Q: The target is regulatory protein RecX from Pasteurellaceae: MGFLDGLGKLAGAAMNEIKEAGERSKVYKQEMLDKSDYELARIFKRDNSLSPIRAGAALQELKSRGYNQDEIKEMVRNA

The starting binder is a nanobody, numbered sequentially: QVQLQESGGGLVQAGGSLRLSCAASGSTFIFSYMGWYRQAPGKLRELVAAIRSNGRTTYADSVKGRFTISRDNAKNTVYLQMNSLKAEDTAVYYCNAHEGFSPSSQAYWGQGTQVTVSS

Computed backbone of the complex, before any changes:
Amino acid sequence: MGFLDGLGKLAGAAMNEIKEAGERSKVYKQEMLDKSDYELARIFKRDNSLSPIRAGAALQELKSRGYNQDEIKEMVRNA
Amino acid sequence: QVQLQESGGGLVQAGGSLRLSCAASGSTFIFSYMGWYRQAPGKLRELVAAIRSNGRTTYADSVKGRFTISRDNAKNTVYLQMNSLKAEDTAVYYCNAHEGFSPSSQAYWGQGTQVTVSS
Repeated sequence: MGFLDGLGKLAGAAMNEIKEAGERSKVYKQEMLDKSDYELARIFKRDNSLSPIRAGAALQELKSRGYNQDEIKEMVRNA
Repeated sequence: QVQLQESGGGLVQAGGSLRLSCAASGSTFIFSYMGWYRQAPGKLRELVAAIRSNGRTTYADSVKGRFTISRDNAKNTVYLQMNSLKAEDTAVYYCNAHEGFSPSSQAYWGQGTQVTVSS
């Protein structure tokens, strides 16, 4: 088995993992559109360490709704 | 019970203007957040513009300077003034509204209104 064959398979596997992570991020972002401000803050509070991509999507949606950092911190504290 | 009804969509030539309206019925409270999202065929739904009850607005970069969101709290209605329309603005536009900050708060979507920009 040639060295170039092995590199091709590794590059293909890495690209599949990147594609799947990108698809997961898109799914989370669409999910957040349906969430209330309270639910978004709660998702961020609960998932920040366990599911950073999902927590990040919730935070990004709150920012997109026009909340600043101080407002988001207050929302998270009260969720 | 709460219903959002969009209106004002249609066919318009590039460079033209449209004004979308979204009236909320079945509610006596002021939504903390009202906004417009859009979805073109084969694409994900994306934010266009949003307005909070205190009047603060957010716009997608692709519409900044061309679109203006406003709201009339007495009528529970949000508007989107769309100027300098481009073919890339062709999509179904959805109204979205969210209740205040509580565990029982809900979000609502309208059924959508088609905007088609021809060249």

A: All structures and outcomes here are computed predictions, and none has been confirmed by experiment.

Q: Do S to T at position 32, P to R at position 103 and S to R at position 105 make a better or a worse binder?

A: A worse one, by prediction. In the binder's CDR3, P103 originally rests against target Y38 and S105 grazes target S36, while S32 in CDR1 grazes target D37. The new design cannot be placed reliably on the target, and no single substitution can be blamed.

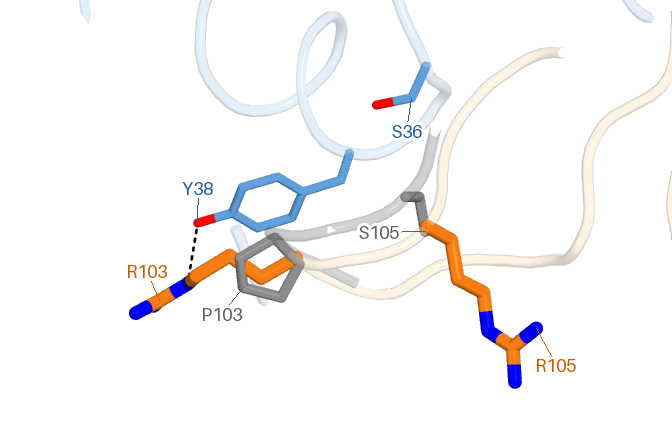
P to R at position 103 and S to R at position 105, with old side chains gray, new ones orange, and target S36 and Y38 blue. Each close-up shows one of several predicted models, with close polar atoms joined by dashes; a bond that most other predictions lack is treated as absent in the text.

Q: Is N to D at position 96 positive, negative or null for affinity?

A: Null, the prediction suggests. Neither the amide nor the acid keeps a steady hold on the target from this CDR3 position. The starting binder remains the parent sequence.

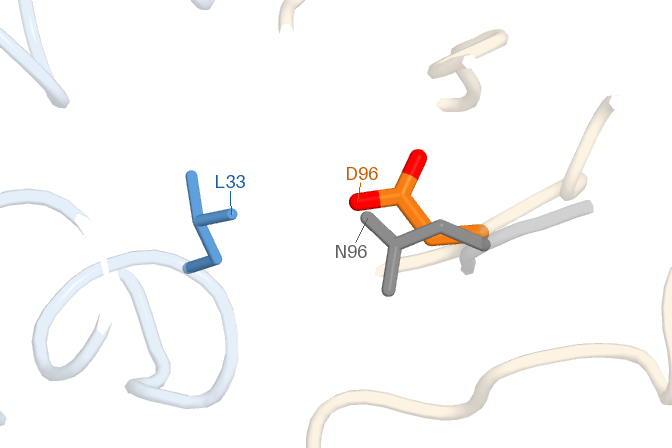
N to D at position 96, with target L33.

Q: If F to L at position 101 is the only difference, does binding stay the same?

A: No, it is expected to decrease. Binder F101 in CDR3 lies against target D37, Y38, A41, M75 and N78, whereas leucine yields no dependable placement. The smaller side chain probably cannot cover the same surface.

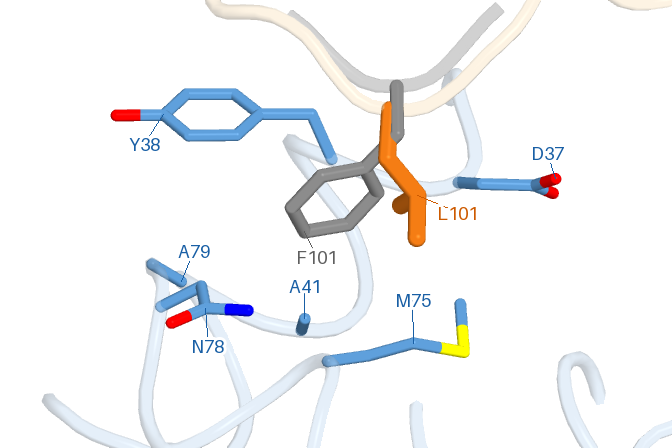
F to L at position 101, with target Y38, A41 and M75.

Q: With Y to F at position 33, H to R at position 98 and S to T at position 105, is the nanobody a weaker or stronger partner?

A: Weaker, as modelled. In the parent sequence, Y33 leans on target R65 and binder H98 hydrogen-bonds to that arginine, while binder S105 hardly reaches the target. The new complex is too uncertain to show which change matters.

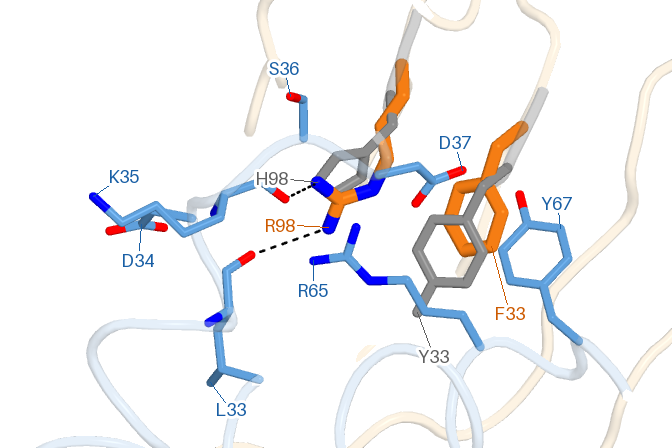
H to R at position 98 and Y to F at position 33, with target D37, R65 and Y67.

Q: Is binding gained or reduced with Y to S at position 33?

A: Gained, by a large predicted margin. Where the CDR1 tyrosine lies against target R65, serine hydrogen-bonds to that residue's backbone. Binder S32 also gains hydrogen bonds to target D37 and Y67, and binder A50 meets target R65. Removing the bulky ring probably lets the surfaces settle closer. This design becomes the parent sequence.

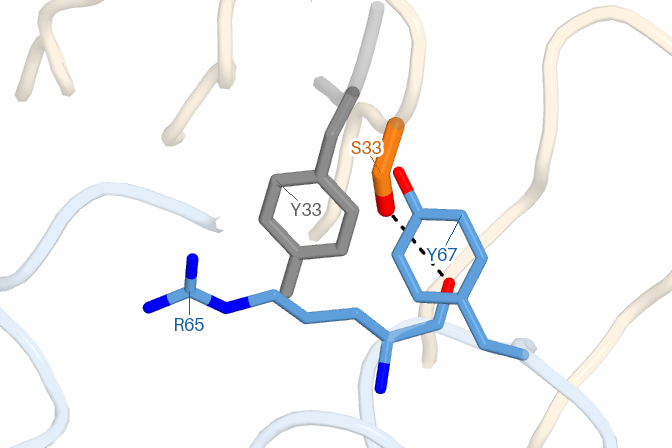
Y to S at position 33, with target R65 and Y67.

Q: Does A to L at position 107 make a better or a worse binder?

A: A better one, by prediction. The CDR3 alanine only skims target D34 and K35, while leucine packs against both. Its longer reach seems to outweigh the loss of a hydrogen bond from binder R52 to the backbone of target G66. The leucine is carried forward.

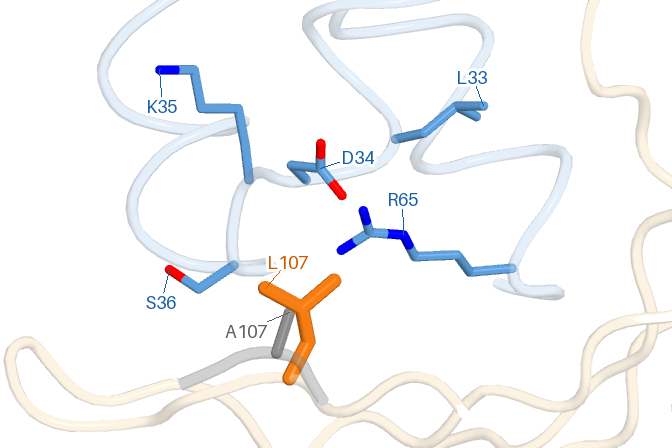
A to L at position 107, with target D34 and K35.

Q: How do S to Q at position 33, R to V at position 52 and F to H at position 101 rate for affinity?

A: Strongly negative, as computed. Binder Q33 keeps the bond to the backbone of target R65, but valine in CDR2 gives up the salt bridge to target E71. Histidine hydrogen-bonds to target D37 and meets Y67, yet loses target Y38, A41, N78 and A79. Either loss could contribute, and this design cannot separate them.

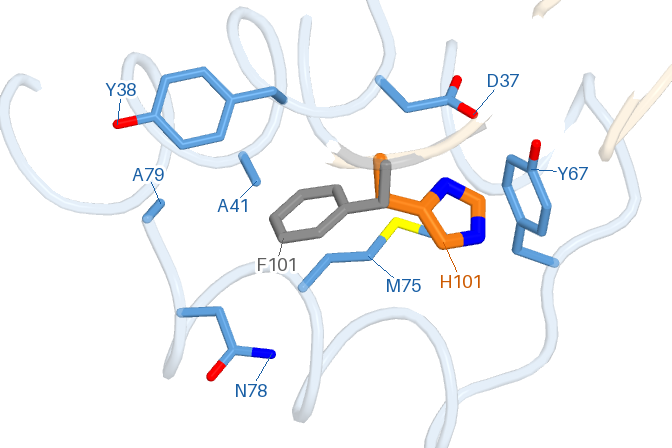
F to H at position 101, with target D37, Y38, Y67 and M75.

Q: Does binding stay the same with S to N at position 32, S to Q at position 33 and S to G at position 102?

A: No, it is predicted to fall sharply. In the parent sequence, S32 and S33 hydrogen-bond to target Y67 and the R65 backbone, respectively, and binder S102 brushes target Y38. No trustworthy arrangement emerges afterward, so crowding in CDR1 is only a guess.

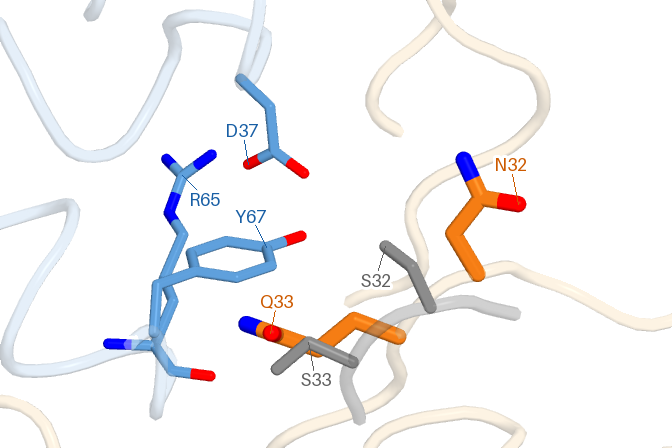
S to Q at position 33 and S to N at position 32, with target D37, R65 and Y67.

Q: Does S to R at position 32 give a weaker or stronger partner?

A: Much weaker, as modelled. Arginine forms a salt bridge with target D37 but forfeits the hydrogen bond to target Y67. Binder S33 also stops packing against target R65, and binder F101 leaves target A79. The long side chain may disturb the fit despite its suitable charge.

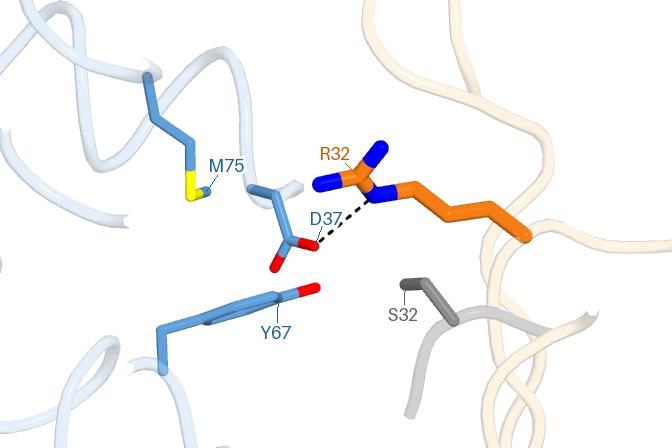
S to R at position 32, with target D37, Y67 and M75.

Q: Is binding gained or reduced with S to T at position 102?

A: Neither, in the prediction. Both side chains only graze target Y38, so the extra methyl apparently finds little to do. Serine stays.

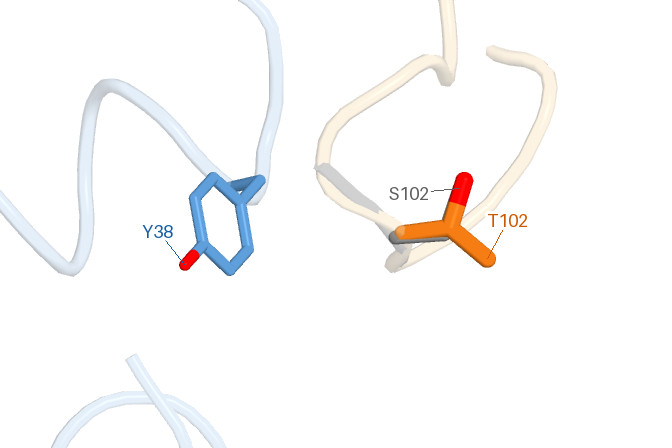
S to T at position 102, with target Y38.

Q: Is the binder better or worse with H to N at position 98?

A: Worse, by prediction. This CDR3 residue keeps its hydrogen bond to target R65 and adds packing against target D37. Binder R52 regains its bond to target G66, while binder S33 loses its packing on target R65. These mixed changes do not clearly explain the decline.

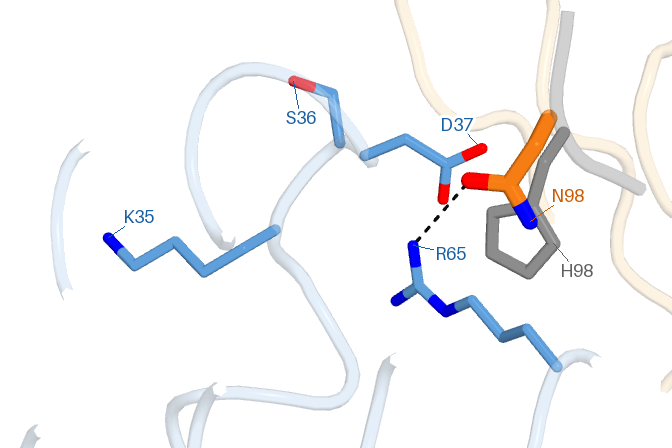
H to N at position 98, with target D37 and R65.

Q: How do S to N at position 32, T to V at position 58 and H to T at position 98 rate for affinity?

A: Positive, as computed. Binder T98 hydrogen-bonds to target D37 instead of R65 and packs against both, while binder W109 in the framework gains a bond to the backbone of target L33. Binder N32 lacks serine's bond to target Y67, binder F101 leaves target A79, and position 58 remains at the margin. Threonine may drive the gain, but nothing isolates it. All three substitutions enter the parent sequence.

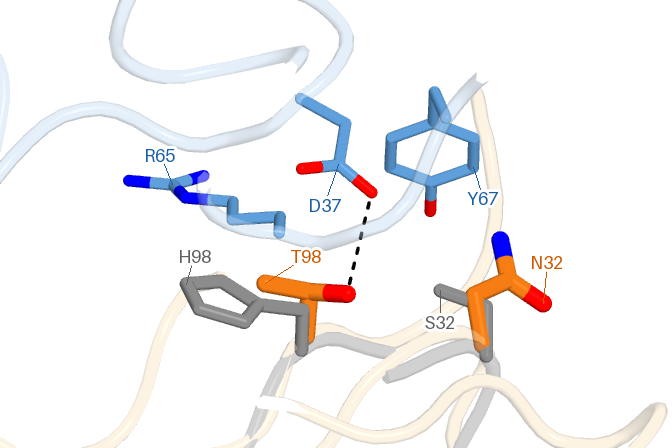
H to T at position 98 and S to N at position 32, with target D37, R65 and Y67.

Q: If L to Y at position 107 is the only difference, does binding stay the same?

A: No, it is expected to decrease. Leucine now rests on target D34, whereas tyrosine also bonds to that residue's backbone and reaches target K35 and S36. The added contacts leave the decline unexplained.

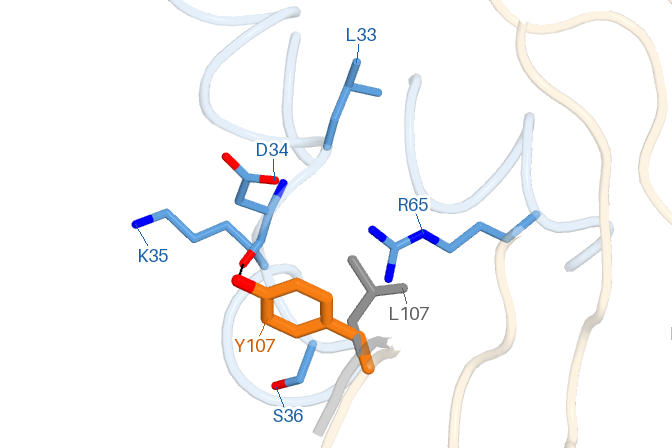
L to Y at position 107, with target D34, K35 and S36.

Q: Does V to I at position 58 give a weaker or stronger partner?

A: Neither, as modelled. The CDR2 valine skims target K63, S64 and G66, and isoleucine settles against S64 without evident benefit. Valine stays.

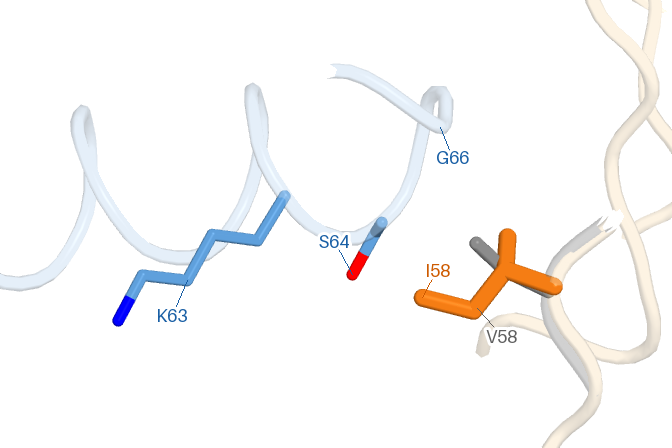
V to I at position 58, with target K63, S64 and G66.

Q: Is binding gained or reduced with E to L at position 99?

A: Predicted binding is about unchanged. The CDR3 glutamate scarcely meets target D37, and leucine makes no lasting contact. Binder N32 gains a hydrogen bond to target D37, to little effect, and the parent sequence stands.

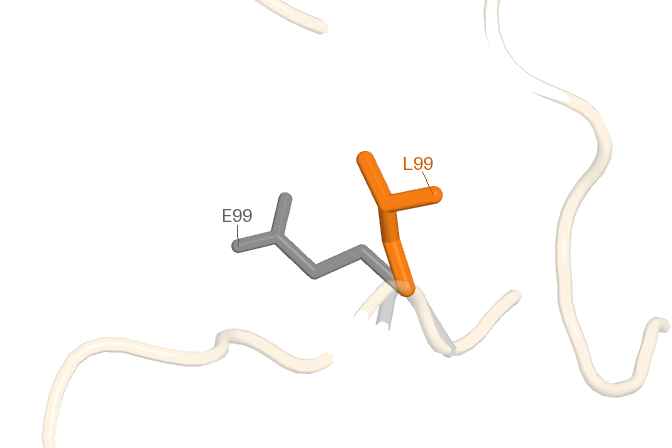
E to L at position 99, with no target residue near enough to draw.

Q: Does R to M at position 52 make a better or a worse binder?

A: Neither, as the two are comparable in prediction. Methionine keeps the packing against target G66 and Y67 but loses the salt bridge to target E71, while binder N32 gains a bond to target Y67. That bridge therefore seems dispensable, although arginine is retained.

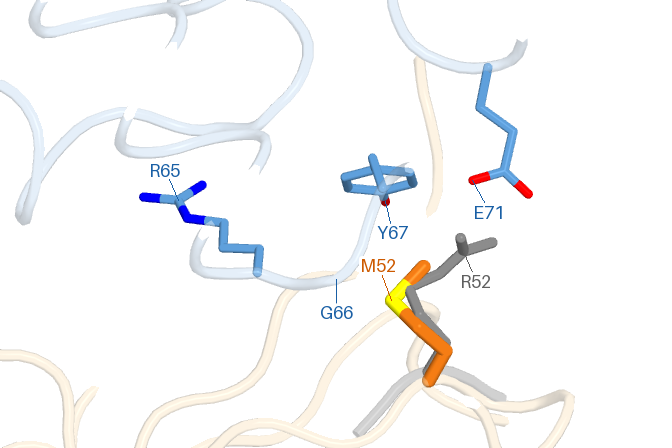
R to M at position 52, with target G66, Y67 and E71.

Q: Is V to W at position 58 positive, negative or null for affinity?

A: Strongly negative, as computed. Tryptophan presses on target S64, which valine only brushes, and binder L107 loses its contact with target D34. Since isoleucine is tolerated, the much larger ring may be shifting the whole nanobody.

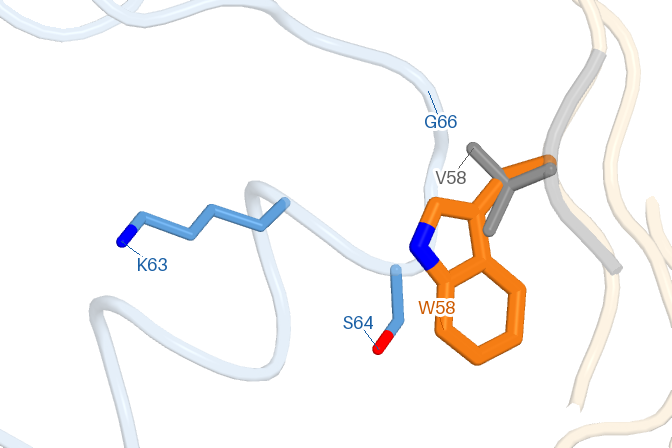
V to W at position 58, with target K63, S64 and G66.

Q: Does binding stay the same with P to A at position 103?

A: Yes, it is expected to stay about level. Alanine lies against target Y38 as proline does, suggesting that the ring is not essential. Proline stays.

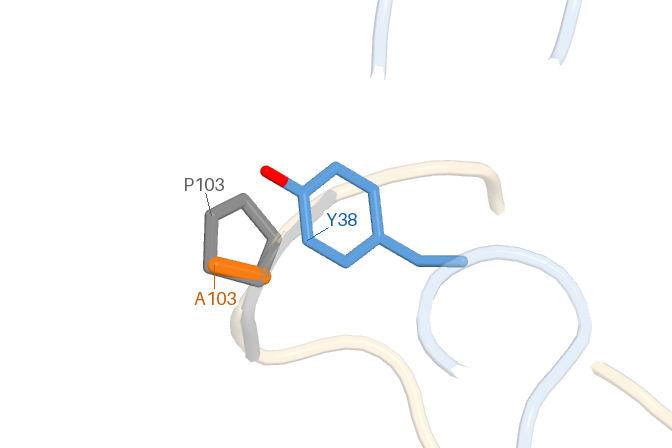
P to A at position 103, with target Y38.

Q: With F to Y at position 101, P to Y at position 103 and L to H at position 107, is the nanobody a weaker or stronger partner?

A: Weaker, as modelled. Binder Y101 keeps target M75 and N78 but loses D37, Y38 and A41. Binder Y103 still meets target Y38, and binder H107 adds target K35, S36 and a backbone bond to L33. Binder N32 also bonds to target Y67. The reduced packing at position 101 is a plausible cause, but it is not isolated.

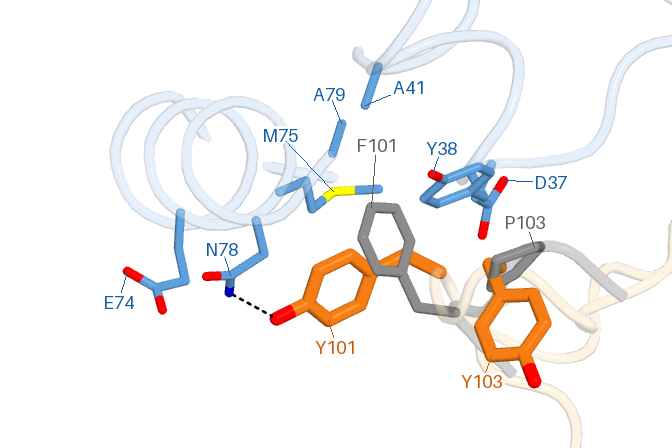
F to Y at position 101 and P to Y at position 103, with target Y38, M75 and N78.

Q: Which design is best overall?

A: It carries S to N at position 32, Y to S at position 33, T to V at position 58, H to T at position 98 and A to L at position 107. It is predicted to bind far better than the start, with a confidently modelled interface: QVQLQESGGGLVQAGGSLRLSCAASGSTFIFNSMGWYRQAPGKLRELVAAIRSNGRTVYADSVKGRFTISRDNAKNTVYLQMNSLKAEDTAVYYCNATEGFSPSSQLYWGQGTQVTVSS

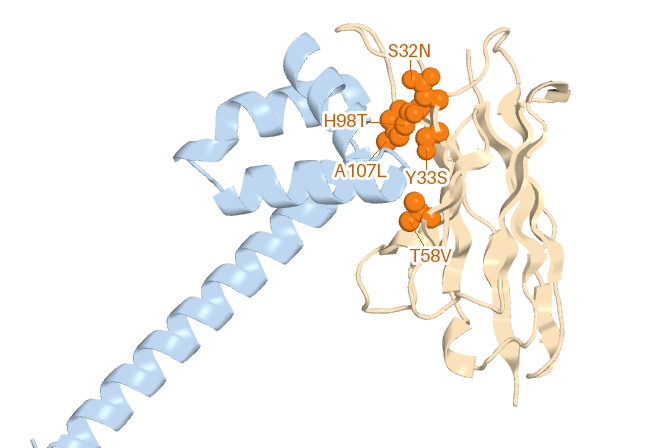
The final complex, with the target pale blue, the binder pale orange and the side chains changed from the start as orange spheres.

Q: What does this target want from a binder?

A: The predictions favor small polar side chains around target R65 and D37: serine at binder position 33 and, less certainly, threonine at 98. They favor phenylalanine at 101, spanning target D37, Y38, A41, M75 and N78, and leucine at 107 against target D34.

The binder's unchanged framework residues Y37, L44, R45, L47 and W109 cover the target helices around Q30, L33, E61 and S64. Binder R52 and R56 pair with target E71, though methionine serves about as well at 52.

The predictions disfavor arginine at binder position 32, tyrosine at 33 or 107, tryptophan at 58, asparagine at 98 and leucine at 101. Preserving a close fit appears to matter more than adding a salt bridge or a larger ring.